Q: The target is a GIY-YIG nuclease family protein from a Candidatus Bathyarchaeota archaeon, possibly just one domain of it.

Target sequence: MKGVYVLMISVNRDIRINVGALGKINFDKGLYAYVGSGQNNLEKRIRRHLGKTKRKFWHIDYLLDSNHVRVVKFFQKDAEKPAECGIAERISLKGMPVDGFGSSDCKCKSHLFKIKDYQFFREFMQEST

Starting binder: NFSEEEREEVREEFRRARRRFMRRLRRLRREWKRRGLSPEEILRKAEKLAYRFMREFDDEDVPDDDIDEFMEAFDEFMRRVRRQ

The predicted pose of the binder on its target:
């Protein structure tokens, strides 16, 4: 199944972690939104993010490896690949970007944003149950 | 679902592309070192290329074992850059 997703990520205290080639990144306590896509198997991609023991390759893998970080919810939508950056741009109007996160291979400035709440996504995405 | 033949073609394509990518990456690392780029700069450039490589296979059903093998090879490459 092909689509885009947004992970709702809770960081329960201020942390500083190494994120691949980005180096050490500070994350303030709060709620974050991460945008990704799955071209062949969206559900498998999401399950990989939720797994505890995995090889760290994508930037998100480094963040989710922290004991102070958890995925609290996710949203998804059937969509073509270009929608990933489109959703990132929409979120950028309401959230604070983590520069360069998850966007090494695209024109977007970031795919991870600090946000205040996730009500915005209910307007156009399917909420996880 | 893909046929067994289609899956084998994807696996072979990925393995060939992986070998080419890793050879290219090692050549680029030597060149970047020679030009005086810092380990941090080399890591960023290599990561961008590796992300692009994996994204080229987003439409393909590459077996998990082959993906894991690539990620292990890339992780080893990144560790070596960090140690220089």
């Amino acid at each position: 199944m092909k689509g885009v997703y947004v992970l709702m990520i809770s960081v329960n205290r201020d942390i500083r972690i190494n994120v691949g080639a980005l180096g050490k990144i500070n994350f303030d306590k709060g709620l974050y939104a991460y945008v990704g896509s799955g071209q062949n198997n969206l559900e498998k991609r999401i399950r990989r993010h939720l797994g505890k023991t995995k090889r760290k390759f994508w930037h998100i893998d480094y963040l989710l490896d922290s004991n102070h970080v958890r995925v609290v919810k996710f949203f998804q939508k059937d969509a073509e690949k270009p929608a990933e950056c489109g959703i990132a741009e929409r979120i950028s109007l309401k959230g604070m970007p983590v520069d360069g996160f998850g966007s090494s291979d695209c024109k977007c400035k970031s795919h991870l944003f600090k946000i205040k709440d996730y009500q915005f996504f209910r307007e156009f995405m399917q909420e996880s149950t | 679902n893909f046929s067994e033949e289609e899956r084998e073609e994807v696996r072979e394509e990925f393995r060939r592309a992986r070998r080419r990518f890793m050879r290219r990456l090692r050549r680029l690392r030597r060149e970047w070192k020679r030009r005086g780029l810092s380990p941090e700069e080399i890591l960023r450039k290599a990561e961008k290329l590796a992300y692009r490589f994996m994204r080229e296979f987003d439409d393909e059903d590459v077996p998990d074992d082959d993906i894991d093998e690539f990620m292990e090879a890339f992780d080893e490459f990144m560790r070596r850059v960090r140690r220089q």

A: All structures and binding effects here are computed predictions, not laboratory measurements.

Q: What does Asp68Asn do in the binder's third helix?

A: The variant scores level with the starting design, which remains the incumbent. Both side chains only graze target Arg55, so the charge seems to matter little here.

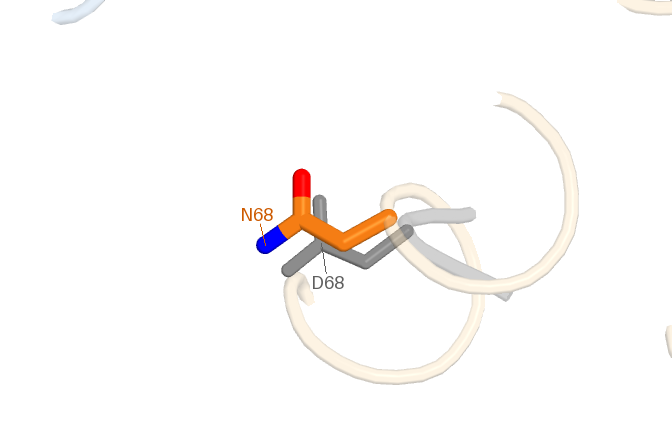
Close-up of Asp68Asn, with the old side chain gray and the new one orange; target residues, blue in these views, are too distant to appear. Each close-up shows one of several predicted models, with close polar atoms joined by dashes; only those that persist from model to model count as bonds in the text.

Q: And Asp58Asn, in the loop after the second helix?

A: It ties with the incumbent and is not kept. Asp58 lies against target Gln39 and forms salt bridges with target Arg45 and Lys81, whereas neutral asparagine holds no lasting contact. Other contacts may compensate: binder Asp59 pairs with Arg45, and binder Glu60 makes a backbone hydrogen bond to target Lys44.

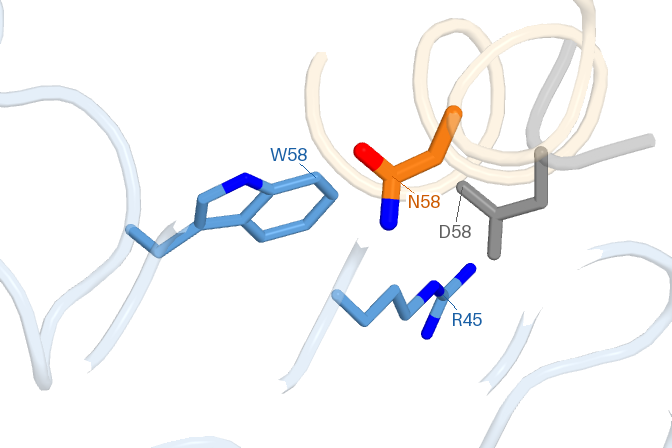
Asp58Asn with target Arg45 and Trp58, the old binder overlaid on the new pose.

Q: What about Asp58Ala?

A: The score is again about the same. Alanine cannot form salt bridges, but its backbone hydrogen-bonds to target Arg45, while binder Asp59 and Glu60 bond to target Asn40 and Gln39. The loop appears to have alternative ways of meeting the target.

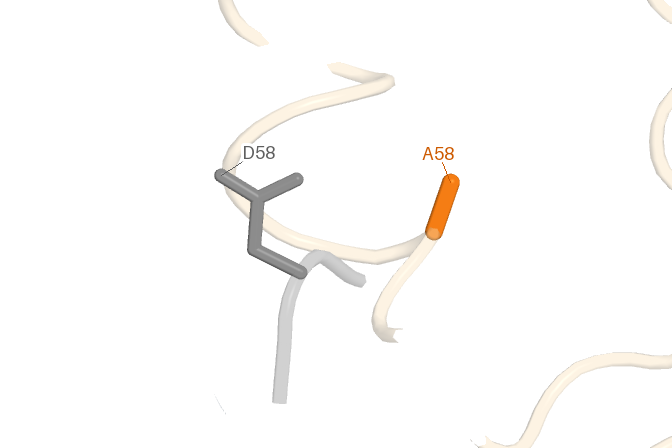
Asp58Ala, the old binder overlaid on the new pose, with no target residue near enough to draw.

Q: How does Met71Ile fare in the third helix?

A: It scores above the incumbent and takes its place. Like methionine, isoleucine rests against target Arg55 and Phe57. Binder Asp59 gains contact with target Gln39, while binder Glu72 loses its salt bridge to target Arg55. A shorter, stiffer hydrophobic side chain may fit better, though the contacts alone do not explain the gain.

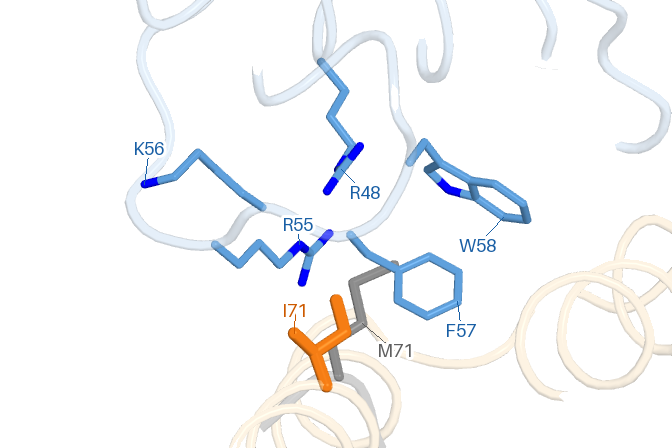
Met71Ile with target Arg48, Arg55, Lys56, Phe57 and Trp58.

Q: With Ile71 in place, what comes of Lys48Gln in the second helix?

A: There is no appreciable change, so Lys48 stays. Lysine leans on target Ser104, and glutamine hydrogen-bonds to that residue's backbone instead, apparently an even trade.

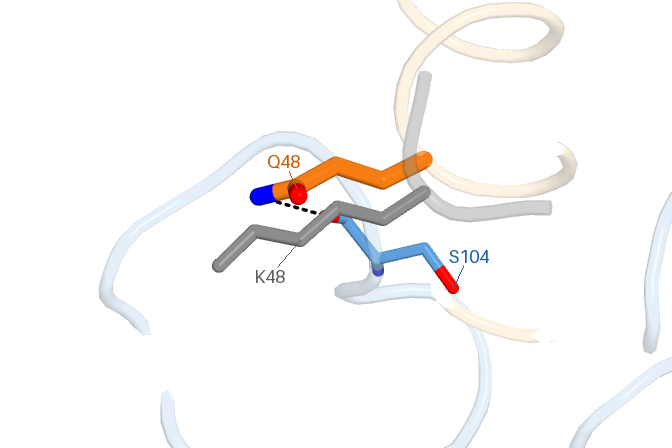
Lys48Gln beside target Ser104.

Q: What happens with Ile71Phe?

A: This variant scores far below the incumbent and is dropped. Isoleucine sits against target Arg55 and Phe57, but with phenylalanine the binder cannot be placed reliably, so its contacts are unknown. A rigid ring may be too bulky for a space that accepts methionine and isoleucine.

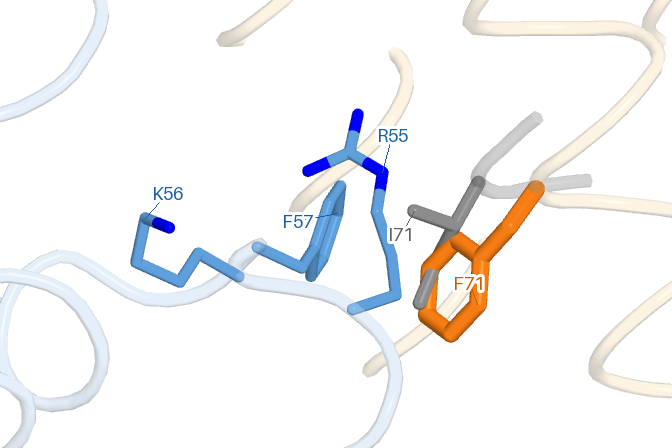
Ile71Phe with target Arg55, Lys56 and Phe57.

Q: And Ile67Met, a helical turn away?

A: The two designs score alike, and Ile67 stays. Isoleucine brushes target Arg55, while methionine brushes target Phe57 and Trp58; neither engages firmly. Loop contacts also shift, including a new salt bridge from binder Asp59 to target Arg45, without net benefit.

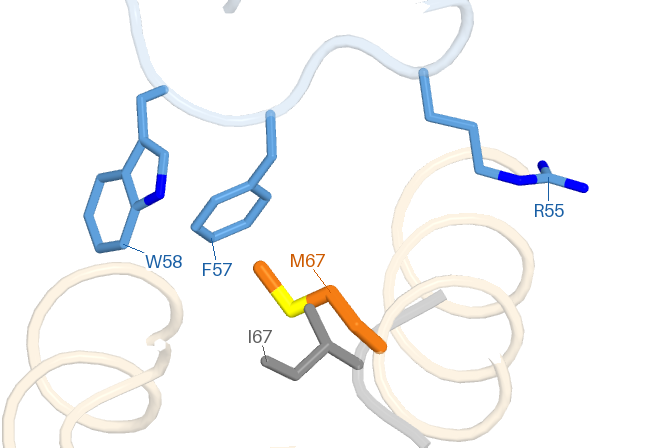
Ile67Met with target Arg55, Phe57 and Trp58.

Q: What does Arg82Phe do near the binder's C-terminus?

A: It scores below the incumbent and is discarded. Arginine has only a glancing contact with target Gly20, and phenylalanine has no persistent one. So small a loss hardly explains the drop; a charged side chain may simply suit this spot better than a greasy ring without a partner.

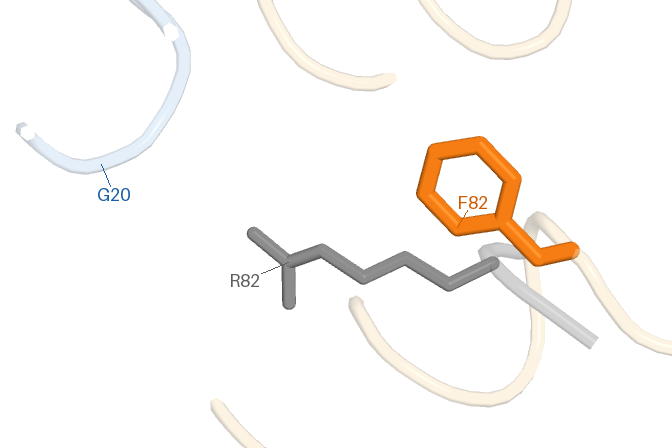
Arg82Phe near target Gly20.

Q: How about Tyr51His in the second helix?

A: Scoring above the incumbent, this variant replaces it. Tyrosine contacts target Phe57, Trp58, His59 and Ser104, and hydrogen-bonds to the backbone of His59. Histidine gives up Ser104, still nestles against the other residues, and bonds to the backbone of Phe57 instead. The smaller ring plausibly puts its polar group in a better position while preserving the aromatic packing.

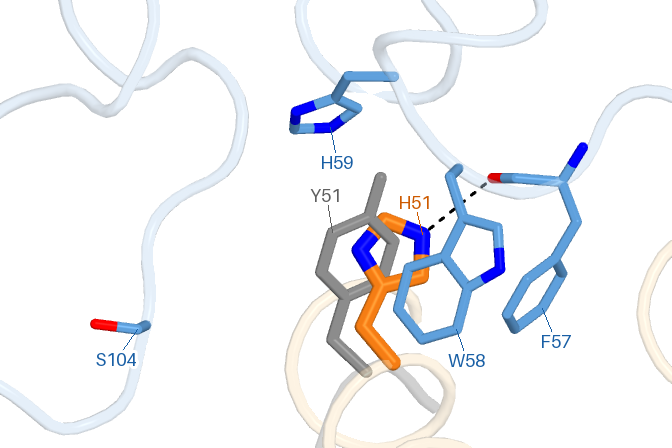
Tyr51His with target Phe57, Trp58, His59 and Ser104.

Q: On the design carrying Ile71 and His51, what does Lys48Arg change?

A: The score holds about steady, and the edit is not adopted. Lysine now has no regular partner, whereas arginine reaches target Ser104. As with glutamine, touching that serine seems to add little.

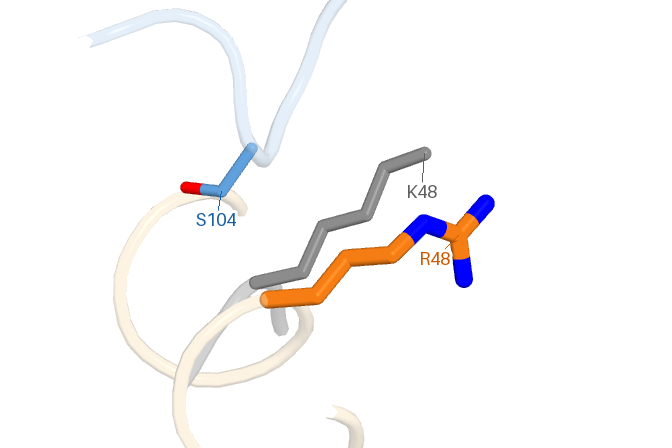
Lys48Arg beside target Ser104.

Q: What about Asp58Leu in the loop?

A: It comes out even, so Asp58 remains. Aspartate's contact with target Gln39 and salt bridge to target Arg45 give way to leucine packing against Arg45 and target Trp58. Binder Asp59 adds hydrogen bonds to the backbone of target Gln39 and Asn40. Together these appear to offset the lost charge pair.

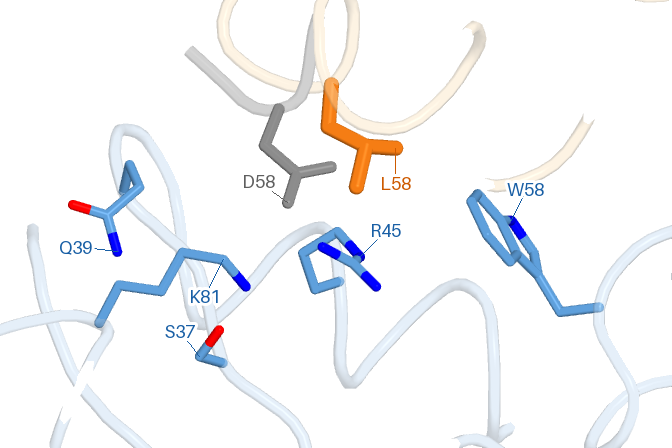
Asp58Leu with target Ser37, Gln39, Arg45, Trp58 and Lys81.

Q: And Glu12Arg, in the first helix?

A: The variant scores on a par with the incumbent and is set aside. Neither residue maintains contact with the target, which probably explains why reversing the charge is tolerated.

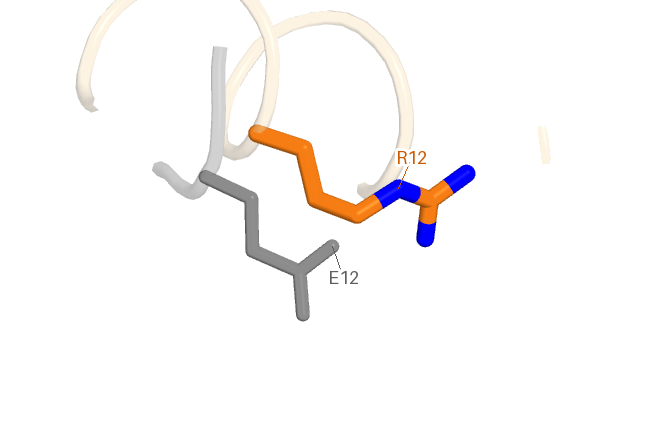
Glu12Arg, with no target residue close enough to show.

Q: What follows from Glu47Ala in the second helix?

A: The score falls far below the incumbent's, so Glu47 stays. Glutamate packs against target Ala21 and His59, hydrogen-bonding to the backbone of the former and to the latter. Alanine merely skims Ala21, and binder Arg44 loses its contact there too. The long, hydrogen-bonding side chain probably anchors this end of the interface.

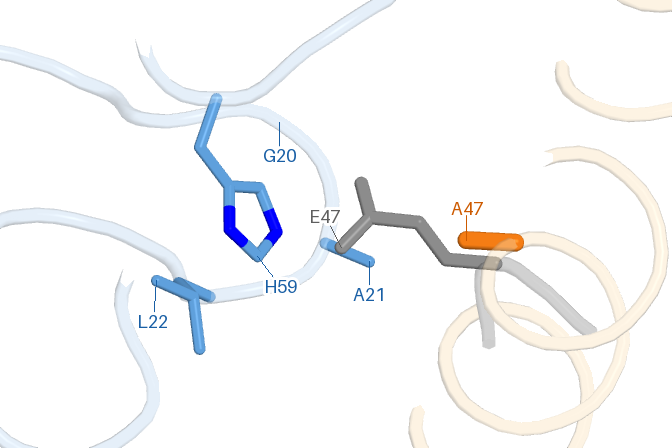
Glu47Ala with target Gly20, Ala21, Leu22 and His59.

Q: How does Glu69Ala compare, in the third helix?

A: It scores much the same and is not carried forward. Position 69 has no stable target contact with either side chain, so there is presumably little to lose.

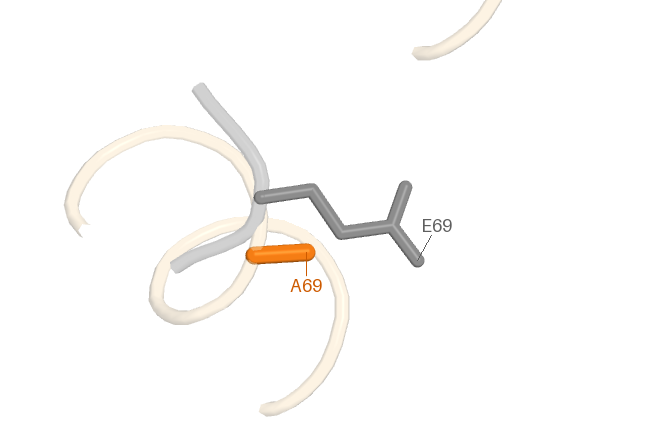
Glu69Ala, with no target residue within drawing range.

Q: What about Ala50Asp in the second helix?

A: This one lands far below the incumbent and is rejected. Alanine tucks against target Phe57, whereas the aspartate variant yields no trustworthy bound arrangement. A larger, charged group pressed against that hydrophobic ring would likely crowd it and be costly to strip of water.

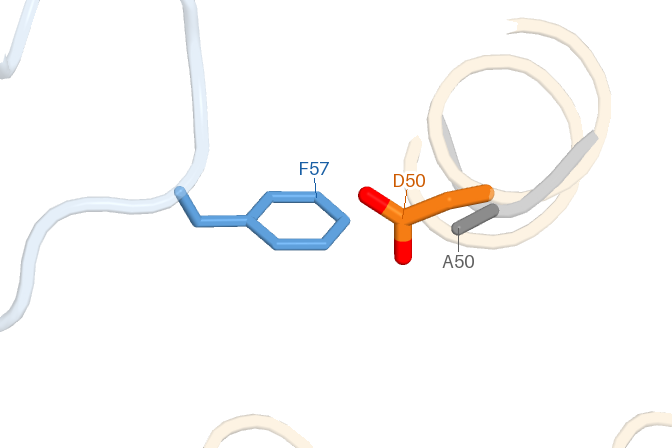
Ala50Asp with target Phe57, the variant overlaid on the earlier design's pose.

Q: And Asp58Asn, now alongside Ile71 and His51?

A: Once more it scores level, leaving the incumbent unchanged. Asparagine loses the salt bridge to target Arg45 and only lightly touches target Gln39 and Asn40. Binder Asp59 takes over the pairing with Arg45, and binder Glu60 bonds to the backbone of Gln39, again suggesting that the neighbors compensate.

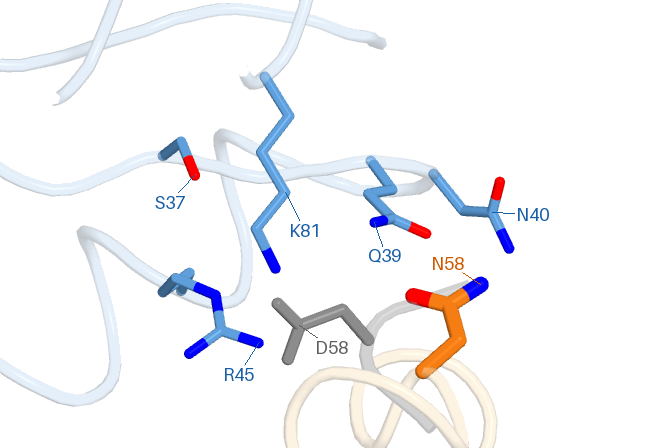
Asp58Asn with target Ser37, Gln39, Asn40, Arg45 and Lys81.

Q: Which design is best overall?

A: The one carrying Met71Ile and Tyr51His. It scores far above the start, and its interface is predicted with confidence.

Final binder: NFSEEEREEVREEFRRARRRFMRRLRRLRREWKRRGLSPEEILRKAEKLAHRFMREFDDEDVPDDDIDEFIEAFDEFMRRVRRQ

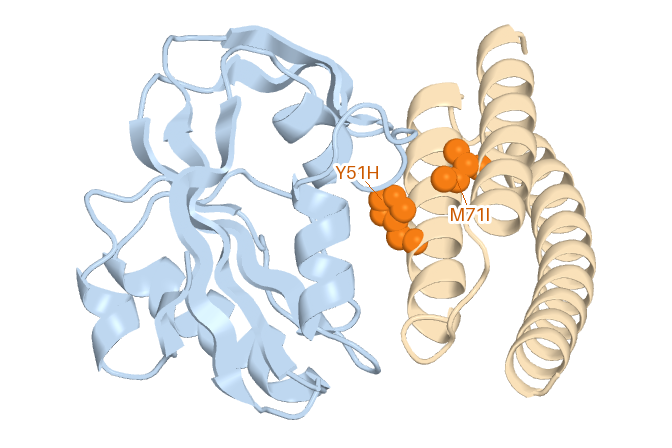
The whole final complex, with the target pale blue, the binder pale orange and the side chains that differ from the start as orange spheres.

Q: What does this target want from a binder?

A: The predictions favor a close hydrophobic fit around target Phe57, supplied by binder Ala50, His51, Met54, Phe70, Ile71 and Phe74, although Met54, Phe70 and Phe74 are untested by edits. They favor a small nonpolar residue at 50, a branched aliphatic one at 71, and at 51 a compact ring that can hydrogen-bond to the target's backbone. Position 47 appears to need glutamate's reach and hydrogen bonds to target Ala21 and His59.

Around this core, binder Asp58 and Asp61 pair with target Arg45 and Lys44, binder Asp68 and Glu72 with target Arg55, and binder Arg55 with target Glu84. Of these, Asp58 is replaceable, as is Asp68 in the starting design. Binder positions 12, 48, 67 and 69 also tolerate the edits tried. The changes to avoid, by these predictions, are a charge at 50, a bulky ring at 71, trimming Glu47 to alanine, and exchanging Arg82 for phenylalanine.